The target was a bacterial DUF1905 domain-containing protein: MKNEGMKFEFSAKPYHYSATEGMVGWVFVSLPKEISIDIRNIFKCLEEGWGRLKVTAIIGNTQWQTAIWFDTKQDTYLLPLKAAVRKKECIELNKPLQVIVCV

The starting antibody Fv, with heavy (H:) and light (L:) chains each numbered sequentially, was: VH: EVQLVQSGAEVKKPGESLKISCKGSGYSFTSYIIGWVRQMPGKGLEWMGIIVPRHSIARYSPSFQGQVTISADKSISTAYLQWSSLKASDTAMYYCARNRTMTLKLLSFAYWGQGTLVTVSS VL: QSVLTQPPSVSGAPGQRVTISCTGSSSNGIRFLGFHWYQQLPGTAPKLLIYGNDKRPSGVPDRFSGSKSGTSASLAITGLQSEDEADYYCQSRIVNNPILVFGGGTKLTVL

Predicted starting complex, target first:
């Protein structure tokens, strides 16, 4: 069943990021810059602090409520991939992943 | 079948208010945007603004900011264009249009209403 | 909507090829996200003819084609027919704002 809302479909490669050496970091995908600009140009007024925008994410057979955060250095939104989703969908770092984000 | 049906032609006097409508059918109304386009007699197309019905977000062309109100009632799948005080220069054909896809990457208008002719004369 | 400039008119004889230009302003960081073309037959609403620079919606004949070069776009019509007599508009979106812009329109006359 299609989710209600404006859908943004893209392919991205998951990557690991840790702000502090030796700390457990996060796994993200970056939304393509063109898509990120499109989202922000319309939905910036819905952003909460730190550029946080509530979304529904869909990967494979998993759909979940989450958020994306705008990274002003790259002009892209970042979508964190929580461990449960990565386990369920067998997500691998640096492998192309099809993602849908609904706003 | 995707359809956009606009309210009928209007003949008004300067200073009167007006709200014209655009009803969408045949698709999920909250999954797309509606744009409003003005065409003055004998002139070209001018983008006025958009409405995102899911969030009630309106965005306006700089030329129309503060001049009109764009809104929607998602419970009846209807978008609106509204003036609080019409001017003779508002005489034009007004179109509503829906974007082609659910993504904003290629924001083009694939579905158009039939137009609403607004005539403002004293 | 002076940022997209189209010739006011073009003409051609039946069977010929015509092109309609859409020249984007190159001033100060303006970037365009895709070019789209609309046909407006007399007394009718606009119809999407080309989207995403060069793609045709279902039902649009392949004698209509679009292209993009830098900040400019072009619509080509081959095998010109009398039914092609209409106004043609280009449209784009400016990257930094949710601003849509139409070109001024081009009247195509079939001789």
């Amino acid at each position: 069943m299609k989710n209600e809302g404006m859908k943004f479909e893209f392919s991205a490669k998951p990557y690991h990021y840790s702000a502090t050496e030796g700390m457990v970091g996060w796994v993200f995908v970056s939304l393509p810059k063109e898509i990120s600009i499109d989202i922000r140009n319309i939905f910036k007024c819905l952003e909460e602090g730190w550029g946080r925008l509530k979304v529904t994410a869909i990967i494979g057979n998993t759909q979940w409520q989450t958020a994306i955060w705008f990274d002003t250095k790259q002009d892209t939104y970042l979508l964190p991939l929580k461990a449960a989703v990565r386990k369920k969908e067998c997500i691998e770092l640096n492998k192309p992943l099809q993602v849908i984000v609904c706003v | 079948e995707v359809q956009l049906v606009q309210s009928g032609a209007e003949v008004k006097k300067p200073g009167e208010s007006l709200k014209i409508s655009c009803k969408g059918s045949g698709y999920s109304f909250t999954s797309y945007i509606i744009g409003w386009v003005r065409q003055m007699p004998g002139k070209g197309l001018e983008w006025m603004g958009i409405i995102v019905p899911r969030h009630s977000i309106a965005r306006y062309s700089p030329s129309f900011q503060g001049q009109v109100t764009i809104s929607a009632d998602k419970s009846i799948s209807t978008a609106y264009l509204q003036w609080s005080s019409l001017k003779a220069s508002d005489t034009a054909m007004y179109y509503c249009a829906r974007n082609r896809t659910m993504t904003l990457k290629l924001l083009s208008f694939a579905y158009w209403g039939q137009g609403t002719l607004v005539t403002v004369s004293s | 909507q002076s940022v997209l400039t189209q010739p006011p008119s073009v003409s051609g004889a039946p069977g010929q090829r015509v092109t309609i230009s859409c020249t984007g302003s190159s001033s100060n960081g303006i970037r365009f996200l895709g070019f789209h073309w609309y046909q407006q037959l007399p007394g009718t609403a606009p119809k999407l003819l080309i989207y995403g620079n060069d793609k045709r919606p279902s039902g649009v004949p392949d004698r209509f084609s679009g292209s993009k070069s830098g900040t400019s776009a072009s619509l080509a019509i081959t095998g010109l027919q009398s039914e092609d007599e209409a106004d043609y508009y280009c449209q784009s979106r400016i990257v930094n704002n949710p601003i849509l812009v139409f070109g001024g329109g081009t009247k195509l006359t079939v001789l």

All structures and binding outcomes here were predicted by modeling, not measured.

Engineered into the starting Fv, the first baseline, H:I50→L and L:P98→A preserved predicted binding. H:I50 had only grazed target I42, and leucine made no steady contact. L:A98 brushed target N41 and I42 as proline had. Neither change was kept.

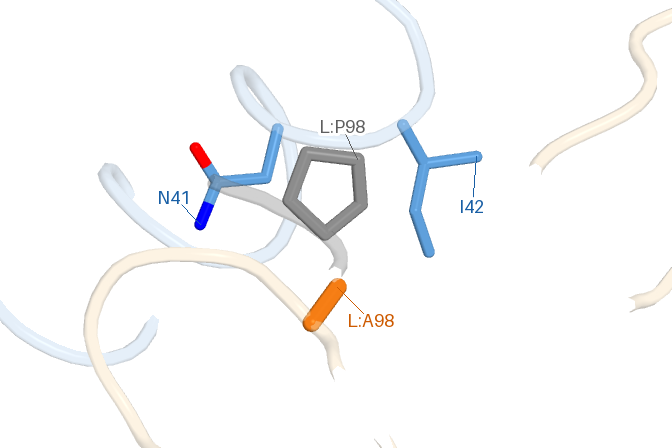
L:P98→A beside target N41 and I42, with the old side chain gray, the new one orange and target residues blue. Here and below, any dashes link polar atoms that lie close in one sampled model; the description keeps to bonds found in a majority of the models.

With H:H55→V and H:R59→N swapped in, the Fv ended up a far weaker predicted binder. H:H55 had packed against target F43, L46 and V103, while H:R59 had hydrogen-bonded to the backbone of target N41. The shorter replacements may have fallen short of these partners, but the design could not be placed reliably on the target. Both changes were dropped.

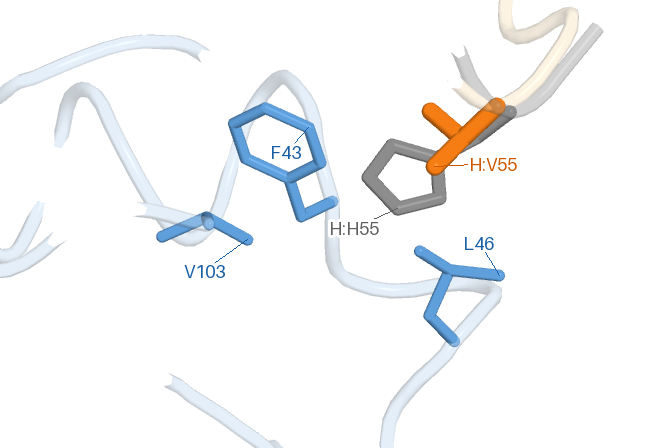
H:H55→V with target F43, L46 and V103.

Once H:K105→S and L:N97→L were made, the Fv was predicted to bind as before. Packing between H:K105 and target E34 disappeared, as did a faint contact between L:N97 and target N41, while H:M102 gained packing on target M6. The lost contacts seemed dispensable, and the baseline stood.

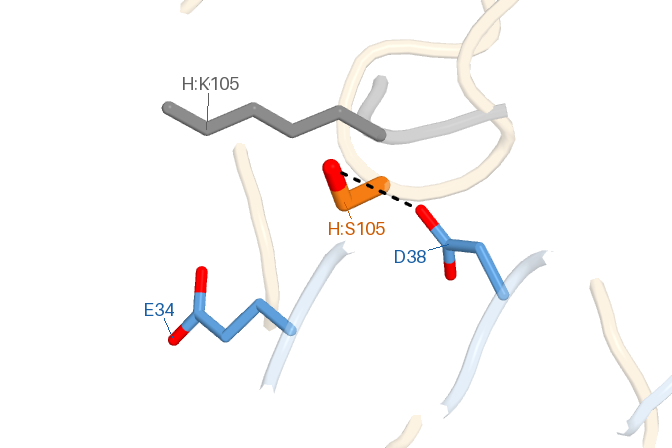
H:K105→S with target E34 and D38.

For L:N97→S, predicted binding stayed put. Asparagine and serine, both small and polar, merely skimmed target N41. The change was not kept.

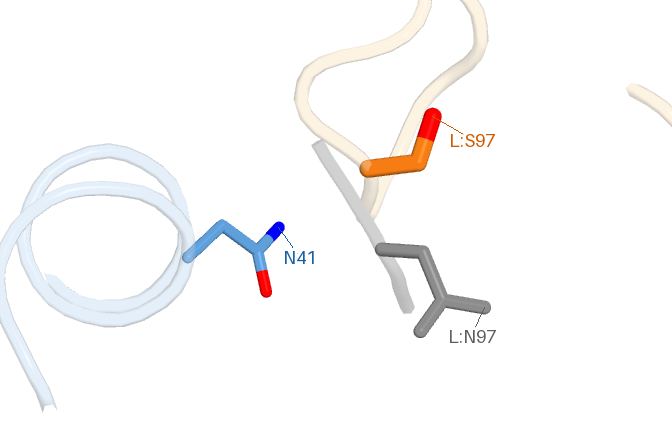
L:N97→S beside target N41.

Next to the baseline, the design with H:S28→K and L:N96→D was predicted to bind about equally well. H:K28 brushed target N3 as well as E4, and L:D96 stayed in slight contact with target N41. Neither new charge formed a salt bridge, and neither was retained.

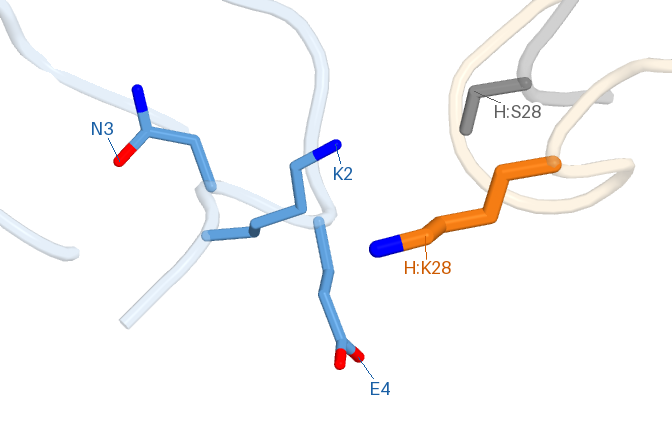
H:S28→K with target K2, N3 and E4.

Introduced into the baseline, L:R93→H produced no net change in predicted binding. Histidine still packed against target D38 and replaced the salt bridge with a hydrogen bond, suggesting that a polar partner could serve without a full positive charge. The baseline kept arginine.

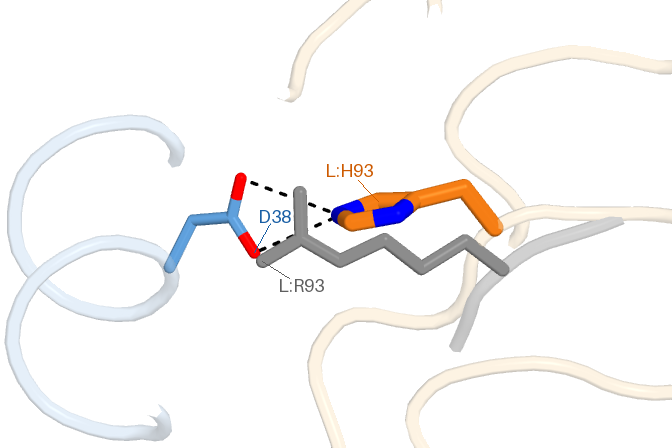
L:R93→H beside target D38, with the old binder overlaid on the new pose.

Built into the baseline, H:S28→F and H:R54→Y left predicted binding intact. Tyrosine still lay against target G5 but lost arginine's packing and backbone hydrogen bond at target E4, and H:F28 only grazed target M1. New hydrogen bonds from H:T30 and H:S31 to target N3 may have compensated. The pair was set aside.

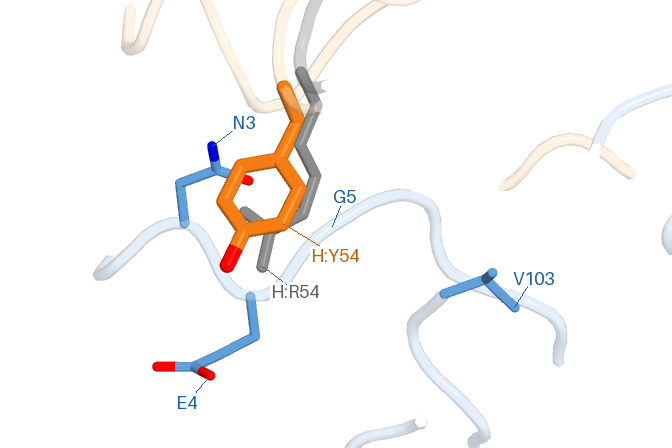
H:R54→Y with target N3, E4, G5 and V103.

Swapping in H:I57→W and H:L104→V gave a far weaker predicted binder. H:I57 had rested on target F43, C45 and L46, and H:L104 on target M6, F8 and I42. Tryptophan may have been too bulky for one hydrophobic patch, or valine too short for the other, but no dependable model of the complex emerged. Both were discarded.

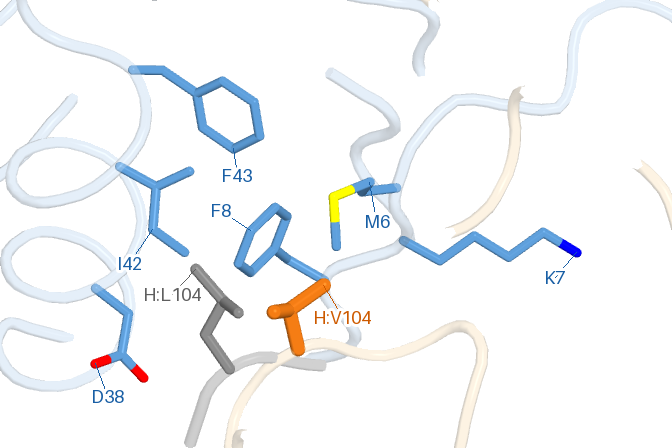
H:L104→V with target residues including M6, F8, D38 and I42.

With H:R54→H in place, the Fv was expected to bind as before. Histidine kept the packing on target E4 and G5 without the hydrogen bond to the E4 backbone, so that bond appeared to matter little. The baseline was unchanged.

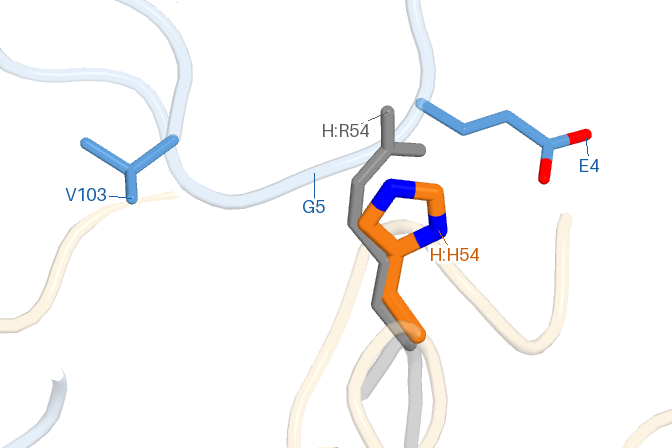
H:R54→H with target E4, G5 and V103.

For H:M102→W with H:T103→Y, predicted binding held level. Methionine had packed on target K7 and shared a backbone-to-backbone hydrogen bond with it. Tryptophan lost that bond but lay across target K7 and E9, perhaps an even trade, while H:Y103 only brushed those two residues. Neither was carried forward.

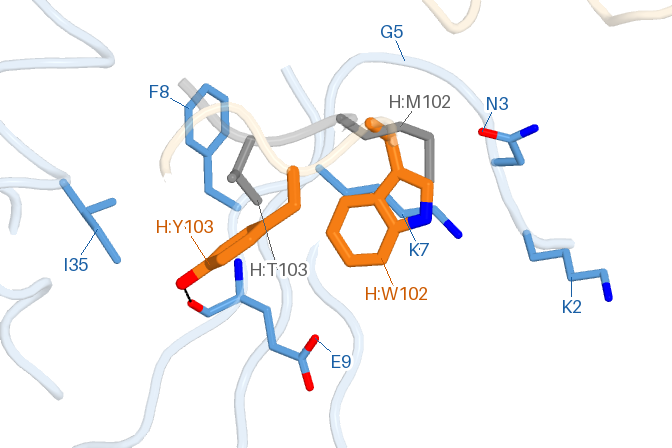
H:M102→W and H:T103→Y with target residues including K7, F8 and E9.

Compared with the baseline, the H:M102→R design was predicted to bind far better. Arginine kept methionine's packing and backbone bond with target K7 and added hydrogen bonds to target N3 and the G5 backbone. H:R54 also gained packing on target V103. Arginine's long stem and hydrogen-donating tip probably let it follow the target strand and grip the adjoining loop, outweighing the nearby like charge of K7. This became the baseline.

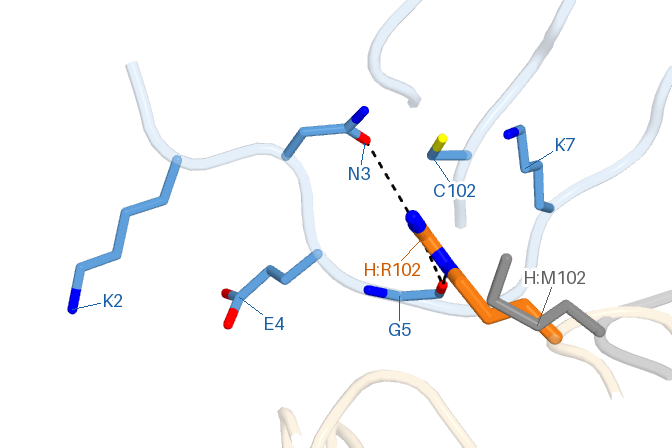
H:M102→R with target residues including N3, G5 and K7.

Introduced into this new baseline, H:R102→W produced a loss in predicted binding. Tryptophan packed on target K7 and E9 but gave up the hydrogen bonds to N3, G5 and K7. Among other shifts, H:R54 lost its packing on target V103 and H:L104 its packing on target I42. Bulk apparently could not replace the polar contacts, and arginine stayed.

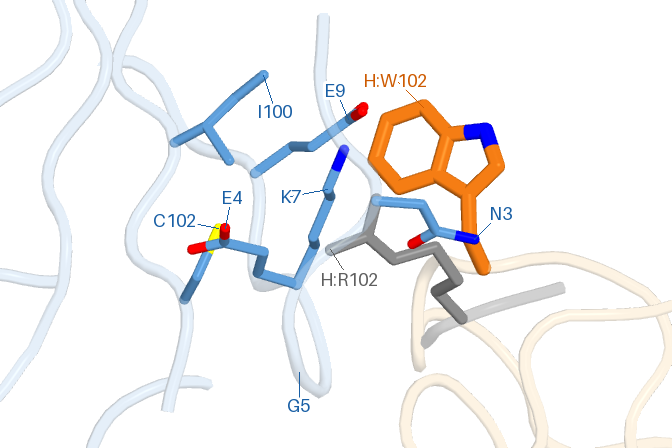
H:R102→W with target residues including N3, G5, K7 and E9.

Engineered into the baseline, H:S31→H and L:P98→Y preserved predicted binding. H:H31 exchanged serine's hydrogen bond to the target G5 backbone for packing on target E4. L:Y98 packed against target I42, where proline had just skimmed target N41. A gain and a loss may have canceled, and neither change was kept.

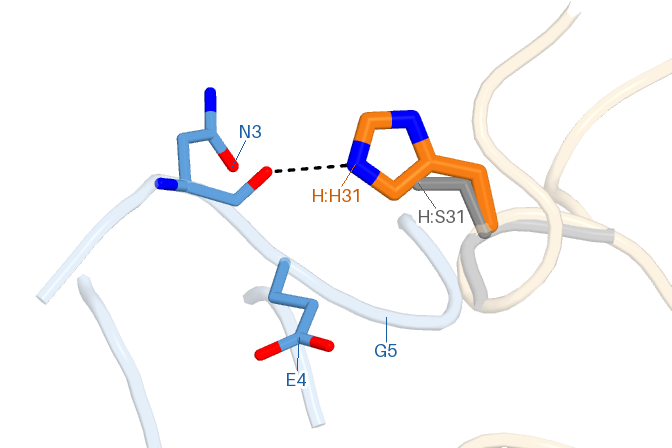
H:S31→H with target N3, E4 and G5.

With H:L104→Y and L:R93→N swapped in, the Fv ended up a weaker predicted binder. Tyrosine retained leucine's packing on target M6, F8, D38 and I42 and added a backbone bond with target K7. However, L:N93 lost the salt bridge to target D38, and hydrogen bonds from H:T30 to target E4 and from H:R59 to the target I42 backbone also disappeared. Either the lost bridge or a shift around the larger ring could have been responsible. The baseline stood.

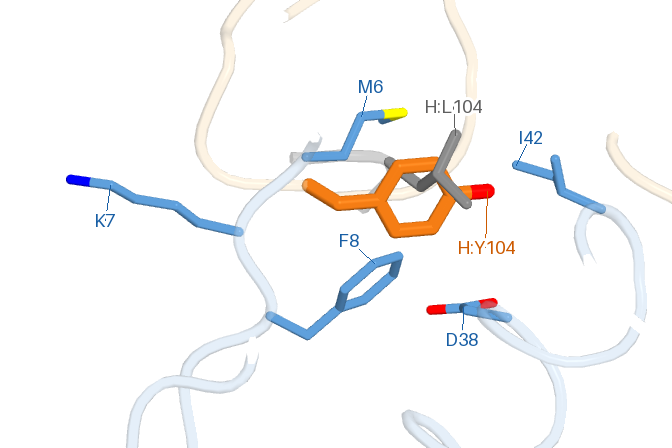
H:L104→Y with target M6, K7, F8, D38 and I42.

Once H:I57→L and H:T103→L were made, the Fv was predicted to bind more loosely. H:L57 still met target I42, F43 and C45 but no longer L46, whereas H:L103 gained packing on target K7 and E9. Isoleucine's branching may have suited the target helix better, though neither change was tried alone. Both were dropped.

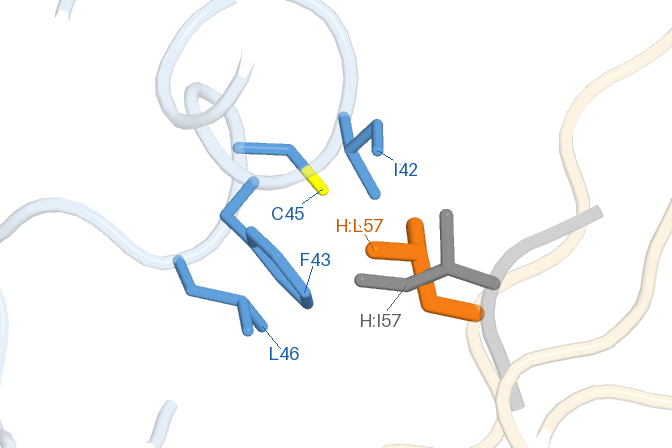
H:I57→L with target I42, F43, C45 and L46.

For L:R31→Y, predicted binding stayed put. Neither side chain held a steady contact with the target in this comparison, and arginine remained.

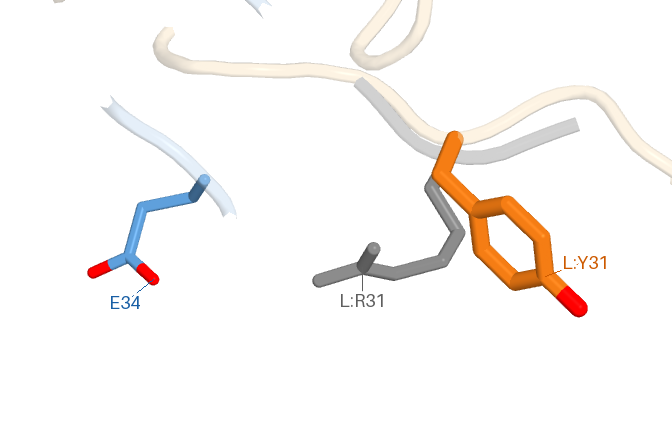
L:R31→Y with target E34.

Next to the baseline, the design with H:N99→A and L:P98→V was predicted to bind better. Valine set a compact hydrophobic group against target I42, where proline had only brushed target N41. Tyrosine had also reached I42 without a net gain, so that contact alone did not explain the result. Neither H:N99 nor H:A99 steadily touched the target, so any effect there was probably indirect. Both changes joined the baseline.

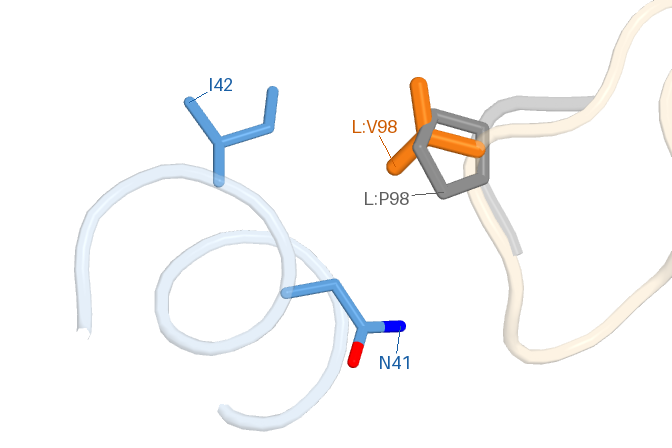
L:P98→V with target N41 and I42.

Introduced into that baseline, H:T103→F and L:N97→K produced a gain in predicted binding. Phenylalanine traded threonine's hydrogen bond to the target K7 backbone for packing along target K7, F8 and E9, while L:K97 grazed target N41 as asparagine had. The ring seemed the likelier contributor, although it was not tested alone. Tyrosine and leucine at H:103, each tried in a different background, had neither packed on F8 nor brought a net gain. Both changes were kept.

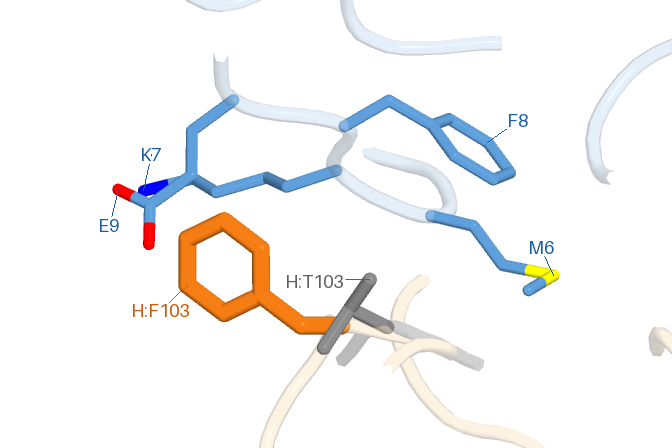
H:T103→F with target M6, K7, F8 and E9.

The best design overall carried H:N99→A, H:M102→R, H:T103→F, L:N97→K and L:P98→V, and was predicted to bind far better than the start: VH: EVQLVQSGAEVKKPGESLKISCKGSGYSFTSYIIGWVRQMPGKGLEWMGIIVPRHSIARYSPSFQGQVTISADKSISTAYLQWSSLKASDTAMYYCARARTRFLKLLSFAYWGQGTLVTVSS VL: QSVLTQPPSVSGAPGQRVTISCTGSSSNGIRFLGFHWYQQLPGTAPKLLIYGNDKRPSGVPDRFSGSKSGTSASLAITGLQSEDEADYYCQSRIVNKVILVFGGGTKLTVL

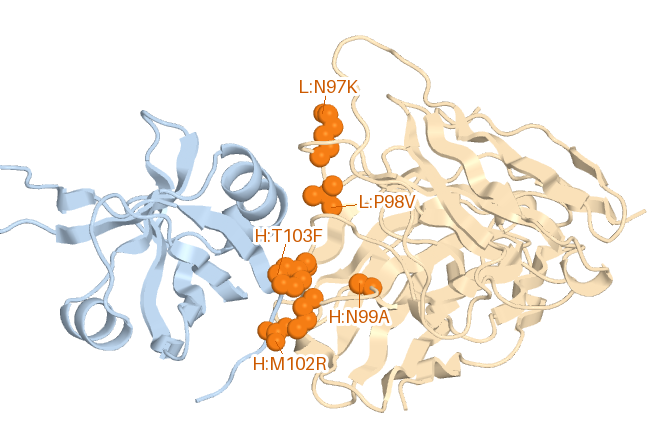
The final complex, with the target pale blue, the binder pale orange and side chains that differ from the start as orange spheres.

The predictions favored a binder that covered the target's hydrophobic surface and secured its polar edges. The clearest preference was for arginine at H:102, which hydrogen-bonded to the target loop at N3 to G5 while its backbone paired with target K7. Methionine and tryptophan both did less well. The hydrophobic center rested on H:L104 against target M6, F8 and I42, and on H:H55 and H:I57 against target F43 and L46. Around it, H:R59 bonded to the target backbone at N41 and I42, and either arginine or histidine at L:93 partnered target D38. Phenylalanine at H:103 and valine at L:98 added packing, though each was favored only as part of a pair, with L:K97 and H:A99 respectively.

The models tolerated the substitutions tried at H:28, H:50, H:54, H:105, L:31, L:96 and L:97. On the evidence of paired changes, they argued against shortening H:55 and H:59, reshaping or resizing the aliphatic side chains at H:57 and H:104, and leaving target D38 without its polar partner.